# Substitutions in a minibinder against a bacterial triphosphatase

The binder covers a varied surface on a probable bacterial inosine/xanthosine triphosphatase: an acidic helix, loops and helices bearing lysines and arginines, and a largely nonpolar patch. It meets this surface with two helices and a long terminal loop.

Target sequence: MKKVIIASKNPVKIKAAKQGLEQMFPDQEFECVGVSVPSNVSDQPMSDEETFLGAKNRADNASGSDKDADFHIGIEGGIAQINNEMQAFAWVVIKSGEQYGKSRTGTFFLPKQVVDLIREGKELGEADDLVFNRDNSKQKSGAVGILTGDLISRTSYYTEAVILALIPFKNETLY

Starting binder, 66 residues: FRALYDEYRAATDAVPRSQQRYVIKRYARELHRRGVSFADAQAEYERLLEAYGLENDGDPFGTVDV

Computed backbone of the complex, before any changes:
């Protein structure tokens, strides 16, 4: 039984971490626990570097709060401008002992109405709720789920990144 | 902090349910900015989500809807 601390109490992030671990290490059992820790970056990171730092800080801070766990996982969503467009993504940083694995989700570009609201100071999720159907108030879909018609759920979106971040831990002799 | 609380409760009540968590997030962030510990600001966020019947997304200090 491996103990895993996710540096968030968000159920989607916890589920994605567990699914990624189970797929990458199907012969192992995982106890996944979410804890709330600070990111020490902006509440909505606005650059690739800031988003990565947020994910790393979450993993490091979770490690400081429970040193006995086998994995500490930070997942941080963010956005970044490219010319007149905004991309959305999340970084995953996984810490085990003194070693790290890291990955970024695939990038998608936000619709103009969402971008305009973010520039006015709204968070991505808030902007999404304003632009998309208010009668569909489910928080678990996220921008990626809404925009793909759930072909890529927020869970599956994070799961792939968790798997990629685990690569060094499945290939210890190469990293 | 009483006047801040009253202001944010009024603002939360004034918006549709789908927007209420974002007002509550701003309140928790303002508490922290004014010196309330991370843990206490987080606890107040969770308490208000429960009081409004909103699902706990667990993370007032980060982006939740990528």
């Amino acid at each position: 039984m491996k103990k895993v601390i996710i540096a968030s109490k968000n159920p989607v992030k916890i589920k994605a971490a567990k699914q990624g671990l189970e797929q990458m290490f199907p012969d192992q059992e995982f106890e996944c626990v979410g804890v709330s820790v600070p990111s020490n970056v902006s509440d909505q990171p606005m650059s690739d570097e800031e988003t990565f730092l947020g994910a790393k800080n979450r993993a490091d801070n979770a490690s400081g709060s429970d040193k006995d766990a086998d994995f500490h996982i930070g997942i941080e969503g963010g956005i970044a401008q490219i010319n007149n467009e905004m991309q959305a993504f999340a970084w995953v940083v996984i810490k085990s002992g003194e070693q790290y694995g890291k990955s970024r989700t695939g990038t998608f570009f936000l619709p103009k109405q969402v971008v305009d609201l973010i520039r006015e100071g709204k968070e991505l999720g808030e902007a999404d709720d304003l632009v998309f159907n208010r009668d569909n108030s489910k928080q678990k879909s996220g921008a990626v789920g809404i925009l793909t018609g759930d072909l890529i759920s927020r869970t599956s979106y994070y799961t792939e990144a968790v798997i990629l971040a685990l690569i060094p831990f499945k290939n210890e002799t190469l990293y | 902090f009483r006047a801040l609380y009253d202001e944010y409760r009024a603002a939360t009540d004034a918006v549709p349910r789908s927007q209420q968590r974002y007002v509550i997030k701003r309140y928790a962030r303002e508490l922290h900015r004014r010196g309330v510990s991370f843990a206490d600001a987080q606890a107040e966020y969770e308490r208000l989500l429960e009081a409004y019947g909103l699902e706990n997304d667990g993370d007032p200090f980060g982006t939740v809807d990528v």

Nothing is measured in a lab; every structure and every effect comes from computation. Each round alters the parent, meaning the best design so far.

## Round 1: Y22Q, E46Q, D57E

What do two glutamines and a longer acid do? The calculation disfavors them. In the parent, helical Tyr22 lies against target Gly125 and Glu126 and hydrogen-bonds to Asp129. Binder Glu46 pairs with target Lys9, and Asp57's backbone bonds to target Asn10. The variant cannot be placed reliably, and no single substitution can be blamed.

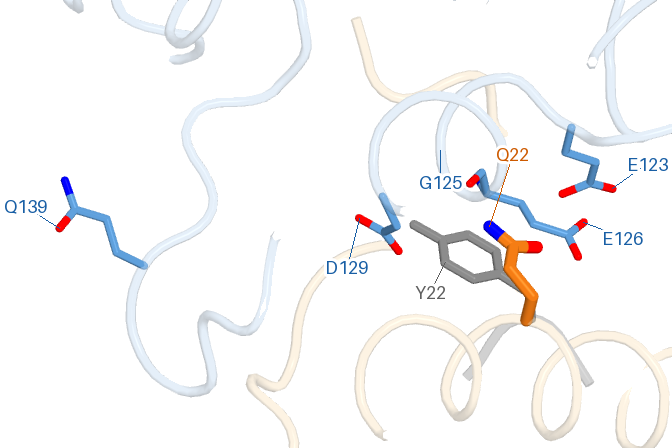
Y22Q near target Gly125, Glu126 and Asp129, with the old side chain gray, the new orange and the target blue. In every panel, a dashed line is a polar contact in that particular model; the discussion ignores those that don't recur across predictions.

## Round 2: V64I

Does an extra carbon in the loop matter? Predicted binding is about the same, so the parent stays. Val64 has no steady partner, whereas Ile64 rests against target Gln44, Pro45, Gly77, Gly78 and Leu124. Meanwhile, binder Asp59 loses its salt bridge to target Lys13.

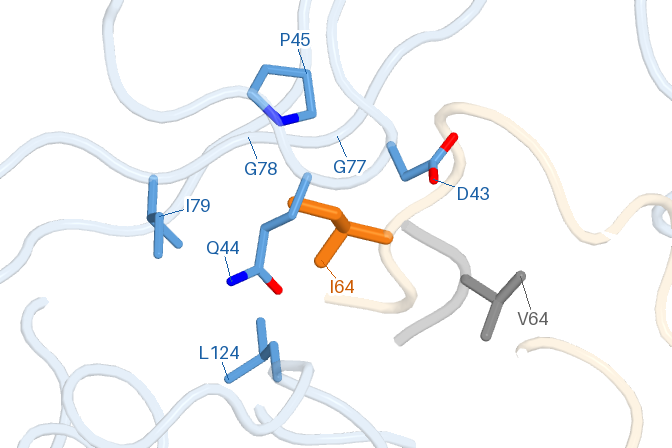
V64I near target Gln44, Pro45 and Gly77.

## Round 3: F38I, Q42R, E46D

How does the third helix take these substitutions? The design is predicted to bind more weakly, with no dependable placement. The parent's Phe38 covers target Ser36 through Pro38, and Gln42 bonds to Ser36. Arg42 might repel target Lys9, or the shorter Asp46 might not reach it.

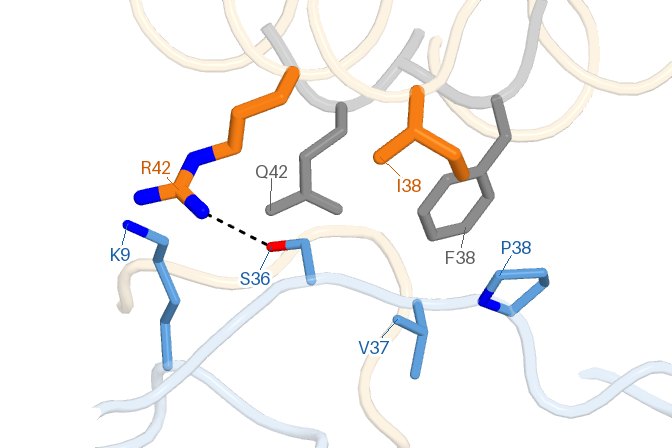
F38I and Q42R near target Lys9, Ser36 and Pro38.

## Round 4: Y22L, R26K, T63I

What about two aliphatic residues and a lysine? This combination is disfavored, and its position is uncertain. Leucine lacks Tyr22's hydrogen-bonding hydroxyl, and lysine may reproduce Arg26's salt bridge with target Glu126 poorly. Binder Thr63 bonds to target Asp43 through its backbone, leaving the side chain's role unclear.

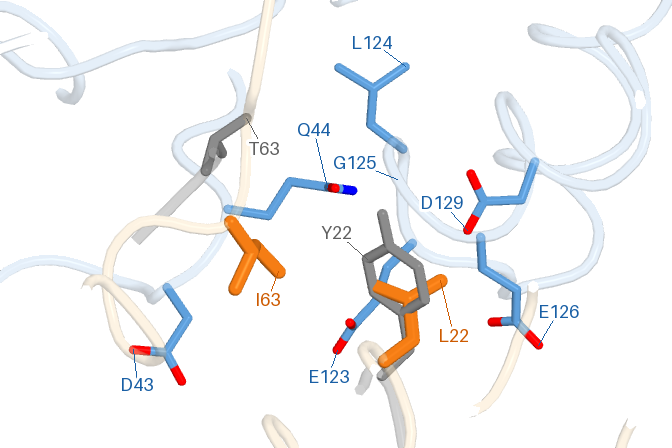
T63I and Y22L near target Asp43, Glu126 and Asp129.

## Round 5: Q19M, R29I, F38R

What follows when one helix loses an arginine and another gains one? The calculation shows little difference, and the parent remains. Met19 keeps Gln19's contact with target Leu130 and adds Asp129. Ile29 gives up Arg29's salt bridges to target Asp43 and Glu123. Arg38 still covers target Val37 and Pro38, adding hydrogen bonds but approaching the like-charged target Arg58. Gains and losses may cancel.

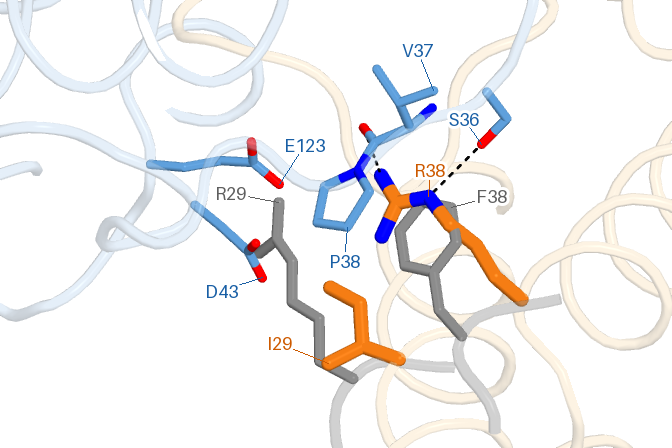
F38R and R29I near target Val37, Pro38 and Asp43.

## Round 6: R2Q

Does this charge in the first helix count? Removing it leaves predicted binding essentially level, and the substitution is not kept. Neither side chain holds a steady target contact.

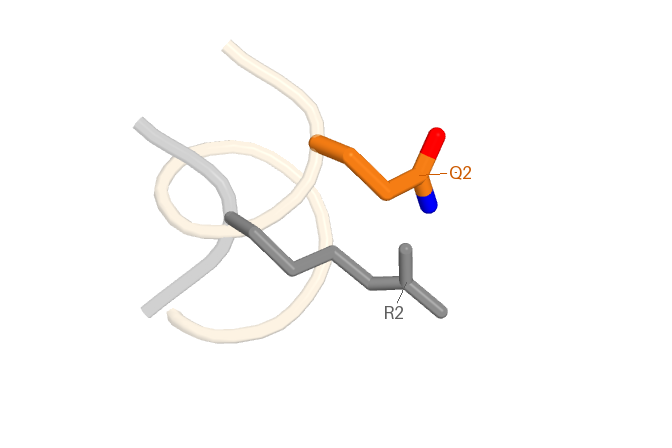
R2Q, with no target residue close enough to draw.

## Round 7: G58E

What happens when a loop glycine becomes an acid? The calculation is indifferent, so Gly58 stays. Glycine only grazes target Lys9 and Asn10, and glutamate only grazes Asn10 and Gln139, finding no salt bridge.

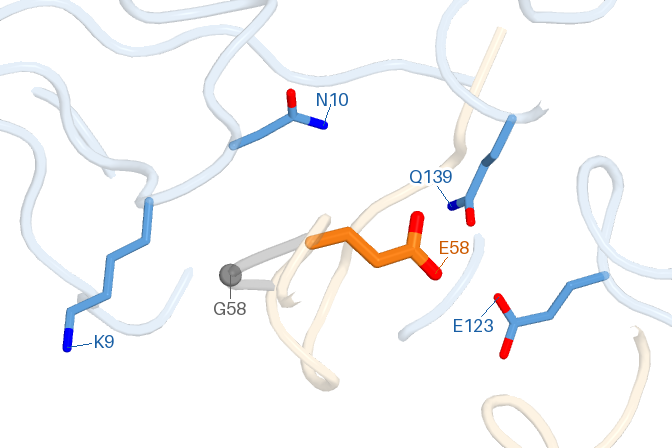
G58E near target Lys9, Asn10 and Gln139.

## Round 8: Q42E

How does an acid compare with this amide? Modelled binding hardly moves, and the parent stands. Glu42 keeps the hydrogen bond to target Ser36 and adds a salt bridge with Lys9, perhaps redundant because binder Glu46 already supplies one.

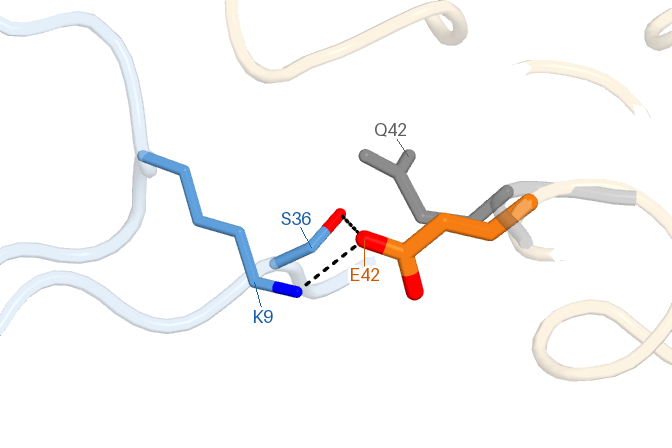
Q42E near target Lys9 and Ser36.

## Round 9: Y22R, D59W, D65Y

What do an arginine and two loop aromatics bring? Predicted binding is far weaker, and no trustworthy arrangement emerges. The parent's Asp59 and Asp65 pair with target Lys13 and Arg154, respectively. Bulky neutral rings cannot replace those salt bridges, though losing Tyr22 may also contribute.

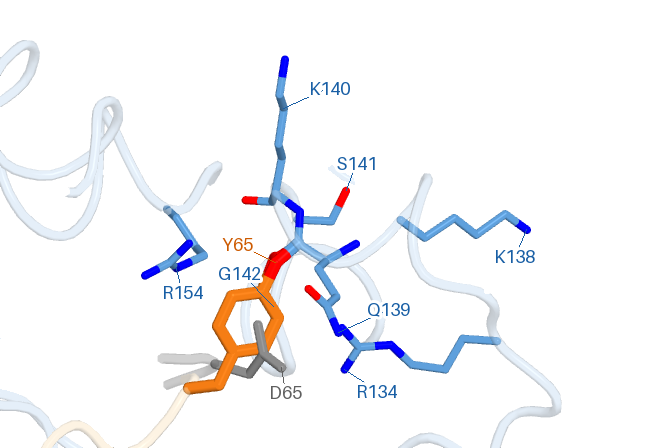
D65Y near target Arg134, Gly142 and Arg154.

## Round 10: K25R, E55P, P60S

What if a lysine becomes arginine and a loop proline moves? The calculation favors this design, which becomes the parent. Lys25 only brushes target Glu123, whereas Arg25 lies against it and forms a salt bridge. Pro55 has no steady partner and Ser60 skims target Arg58, yet binder Gly58 gains backbone bonds to target Lys9 and Asn10, suggesting a resettled loop. Binder Gln42 and Glu46 lose their contacts. The substitutions' separate contributions are unknown.

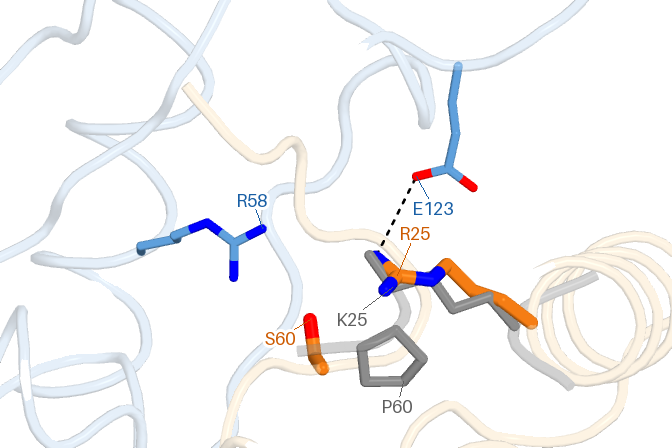
K25R and P60S near target Glu123 and Arg58.

## Round 11: Y22R, G58D, D59V

How does the new parent respond to this trio? It is strongly disfavored, with no reliable placement. Tyr22's ring against the target's acidic helix is gone, as is Asp59's carboxylate, which engages target Ser8, Asn10 and Lys13. A side chain at binder position 58 might also disturb the new backbone bonds.

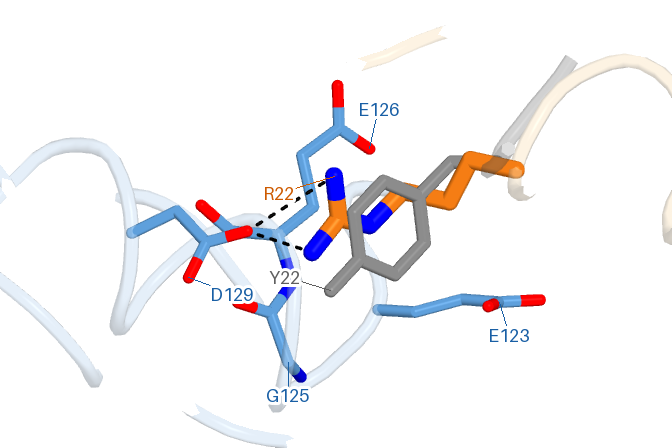
Y22R near target Glu123, Glu126 and Asp129.

## Round 12: D59Y

What does replacing Asp59 alone do? The design is predicted to bind far more weakly, and its position becomes uncertain. Earlier variants lose the salt bridge to target Lys13 without penalty, so tyrosine's bulk, or losing the hydrogen bonds to target Ser8 and Asn10, probably matters too.

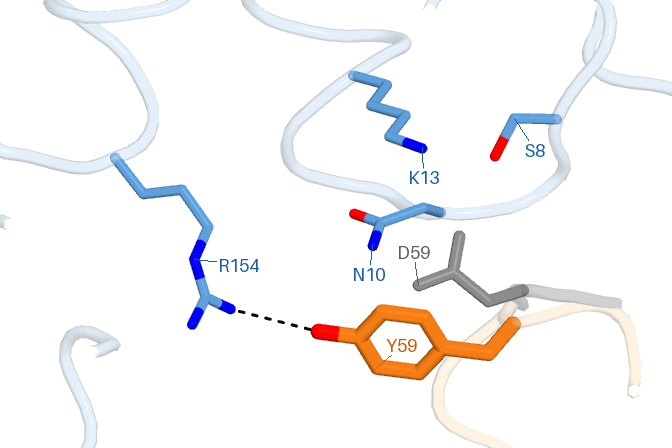
D59Y near target Ser8, Asn10 and Lys13.

## Round 13: Y22H, R29H, G62H

How do three histidines fare? They are disfavored by the calculation. His22 still bonds to target Asp129 but covers less surface and loses the bond to Gly125. His29 hydrogen-bonds to target Asp43 in place of Arg29's salt bridges. His62 gains a backbone bond to target Arg58, apparently too little compensation.

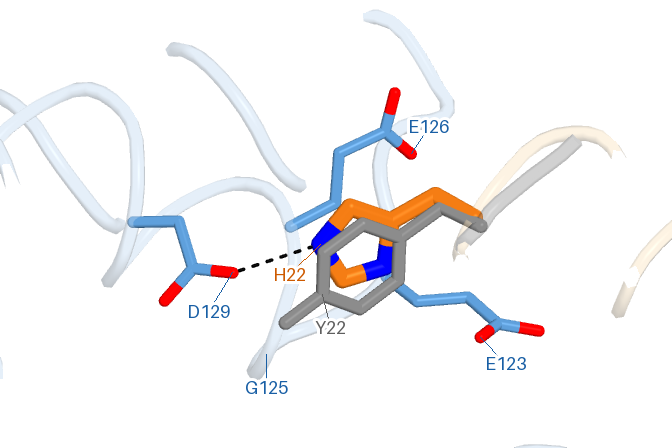
Y22H near target Gly125, Glu126 and Asp129.

## Round 14: T63E

What does an acid do at this loop position? Much tighter binding is predicted, making this the parent. Thr63 has only glancing contacts, while Glu63 hydrogen-bonds to target Ser8 and pairs with Lys13. Its length and charge seem to anchor the loop: binder Val64 gains a backbone bond to target Gly77, and binder Asp65 also reaches Lys13, although Asp59 releases Ser8.

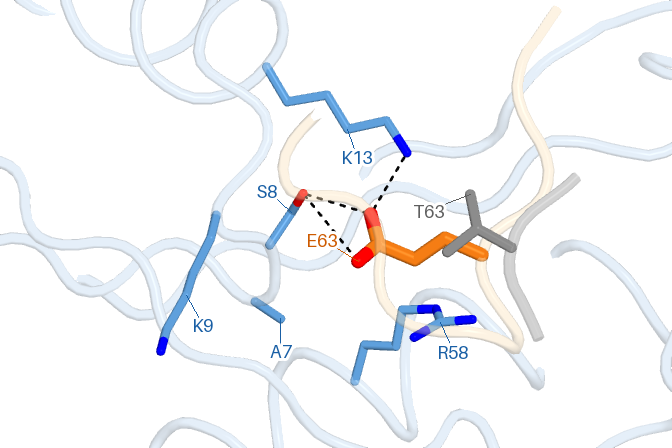
T63E near target Ser8 and Lys13.

## Round 15: F1Q, H32R, G62D

What comes of these scattered substitutions? They are favored by the calculation and carried forward. Asp62 keeps Gly62's backbone bond to target Arg58, adding a salt bridge to it and a hydrogen bond to the backbone of target Ser39. Position 1 has no steady contact, and Arg32 only skims target Pro38 and Asn40. Asp62 offers a plausible explanation but is not tested alone.

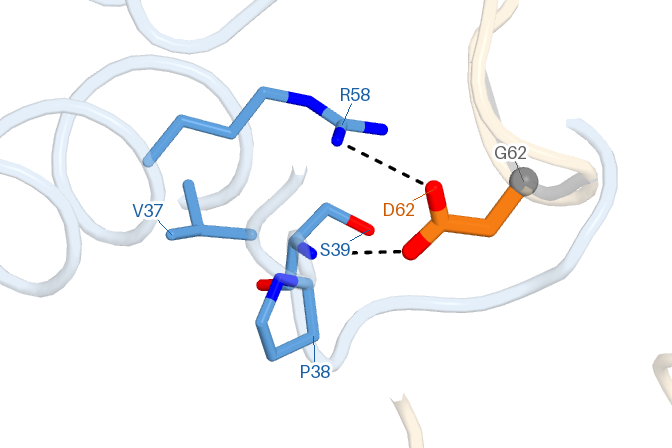
G62D near target Ser39 and Arg58.

## Round 16: R29E, F38L, V66S

What about a charge reversal and two smaller side chains? Expected binding falls sharply, with no dependable arrangement. Glu29 would face target Asp43 and Glu123, and repulsion could explain the contrast with neutral Ile29. Leu38 removes a packing ring, and Ser66 puts a polar group where valine nestles against target Phe89, Ala90, Phe108 and Tyr157. Any of these may contribute.

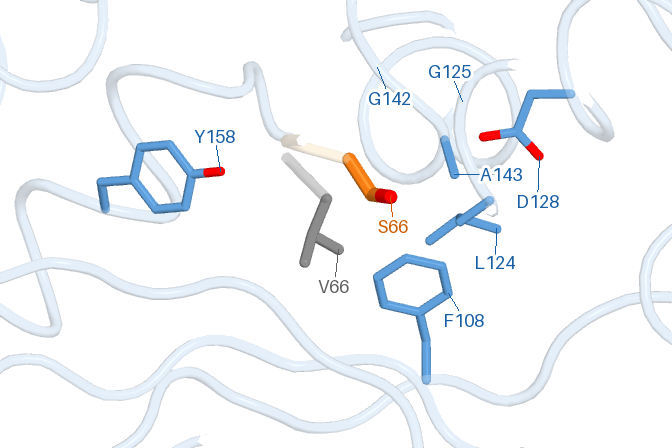
V66S near target Phe108, Ala143 and Tyr158.

## The resulting design

The best design comes from round 15 and is predicted to bind far more tightly than the start. It carries F1Q, K25R, H32R, E55P, P60S, G62D and T63E.

Final sequence: QRALYDEYRAATDAVPRSQQRYVIRRYARELRRRGVSFADAQAEYERLLEAYGLPNDGDSFDEVDV

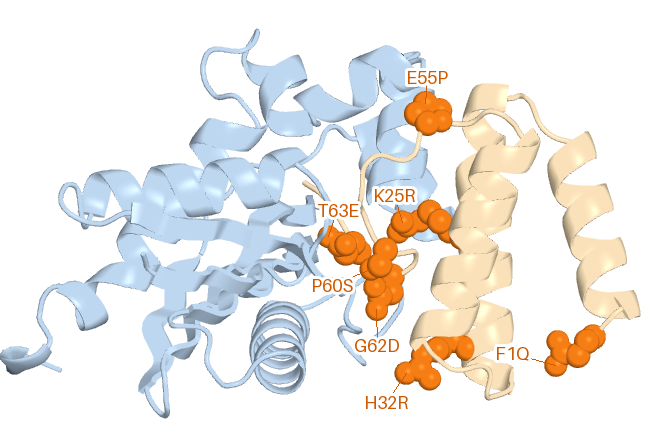
The final complex, with the target pale blue, the binder pale orange and substituted side chains as orange spheres.

## What this target wants

The predictions favor well-placed acids in the binder's loop: Asp59 and Glu63 at target Lys13, Asp62 at target Arg58, and Asp65 at target Lys13 and Arg154. Single substitutions support Asp59 and Glu63 most directly, while extra acids at 42 or 58 make little difference to the starting design.

Favored designs also present Tyr22, Arg25, Arg26 and Arg29 to the target's acidic residues, Phe38 to the loop around target Pro38, and Val66 to the nonpolar patch. Evidence here comes from combined substitutions, and positions 29 and 38 tolerate some change. The predictions argue against an aromatic at 59 and, less directly, against replacing Tyr22, making 29 acidic or making 66 polar.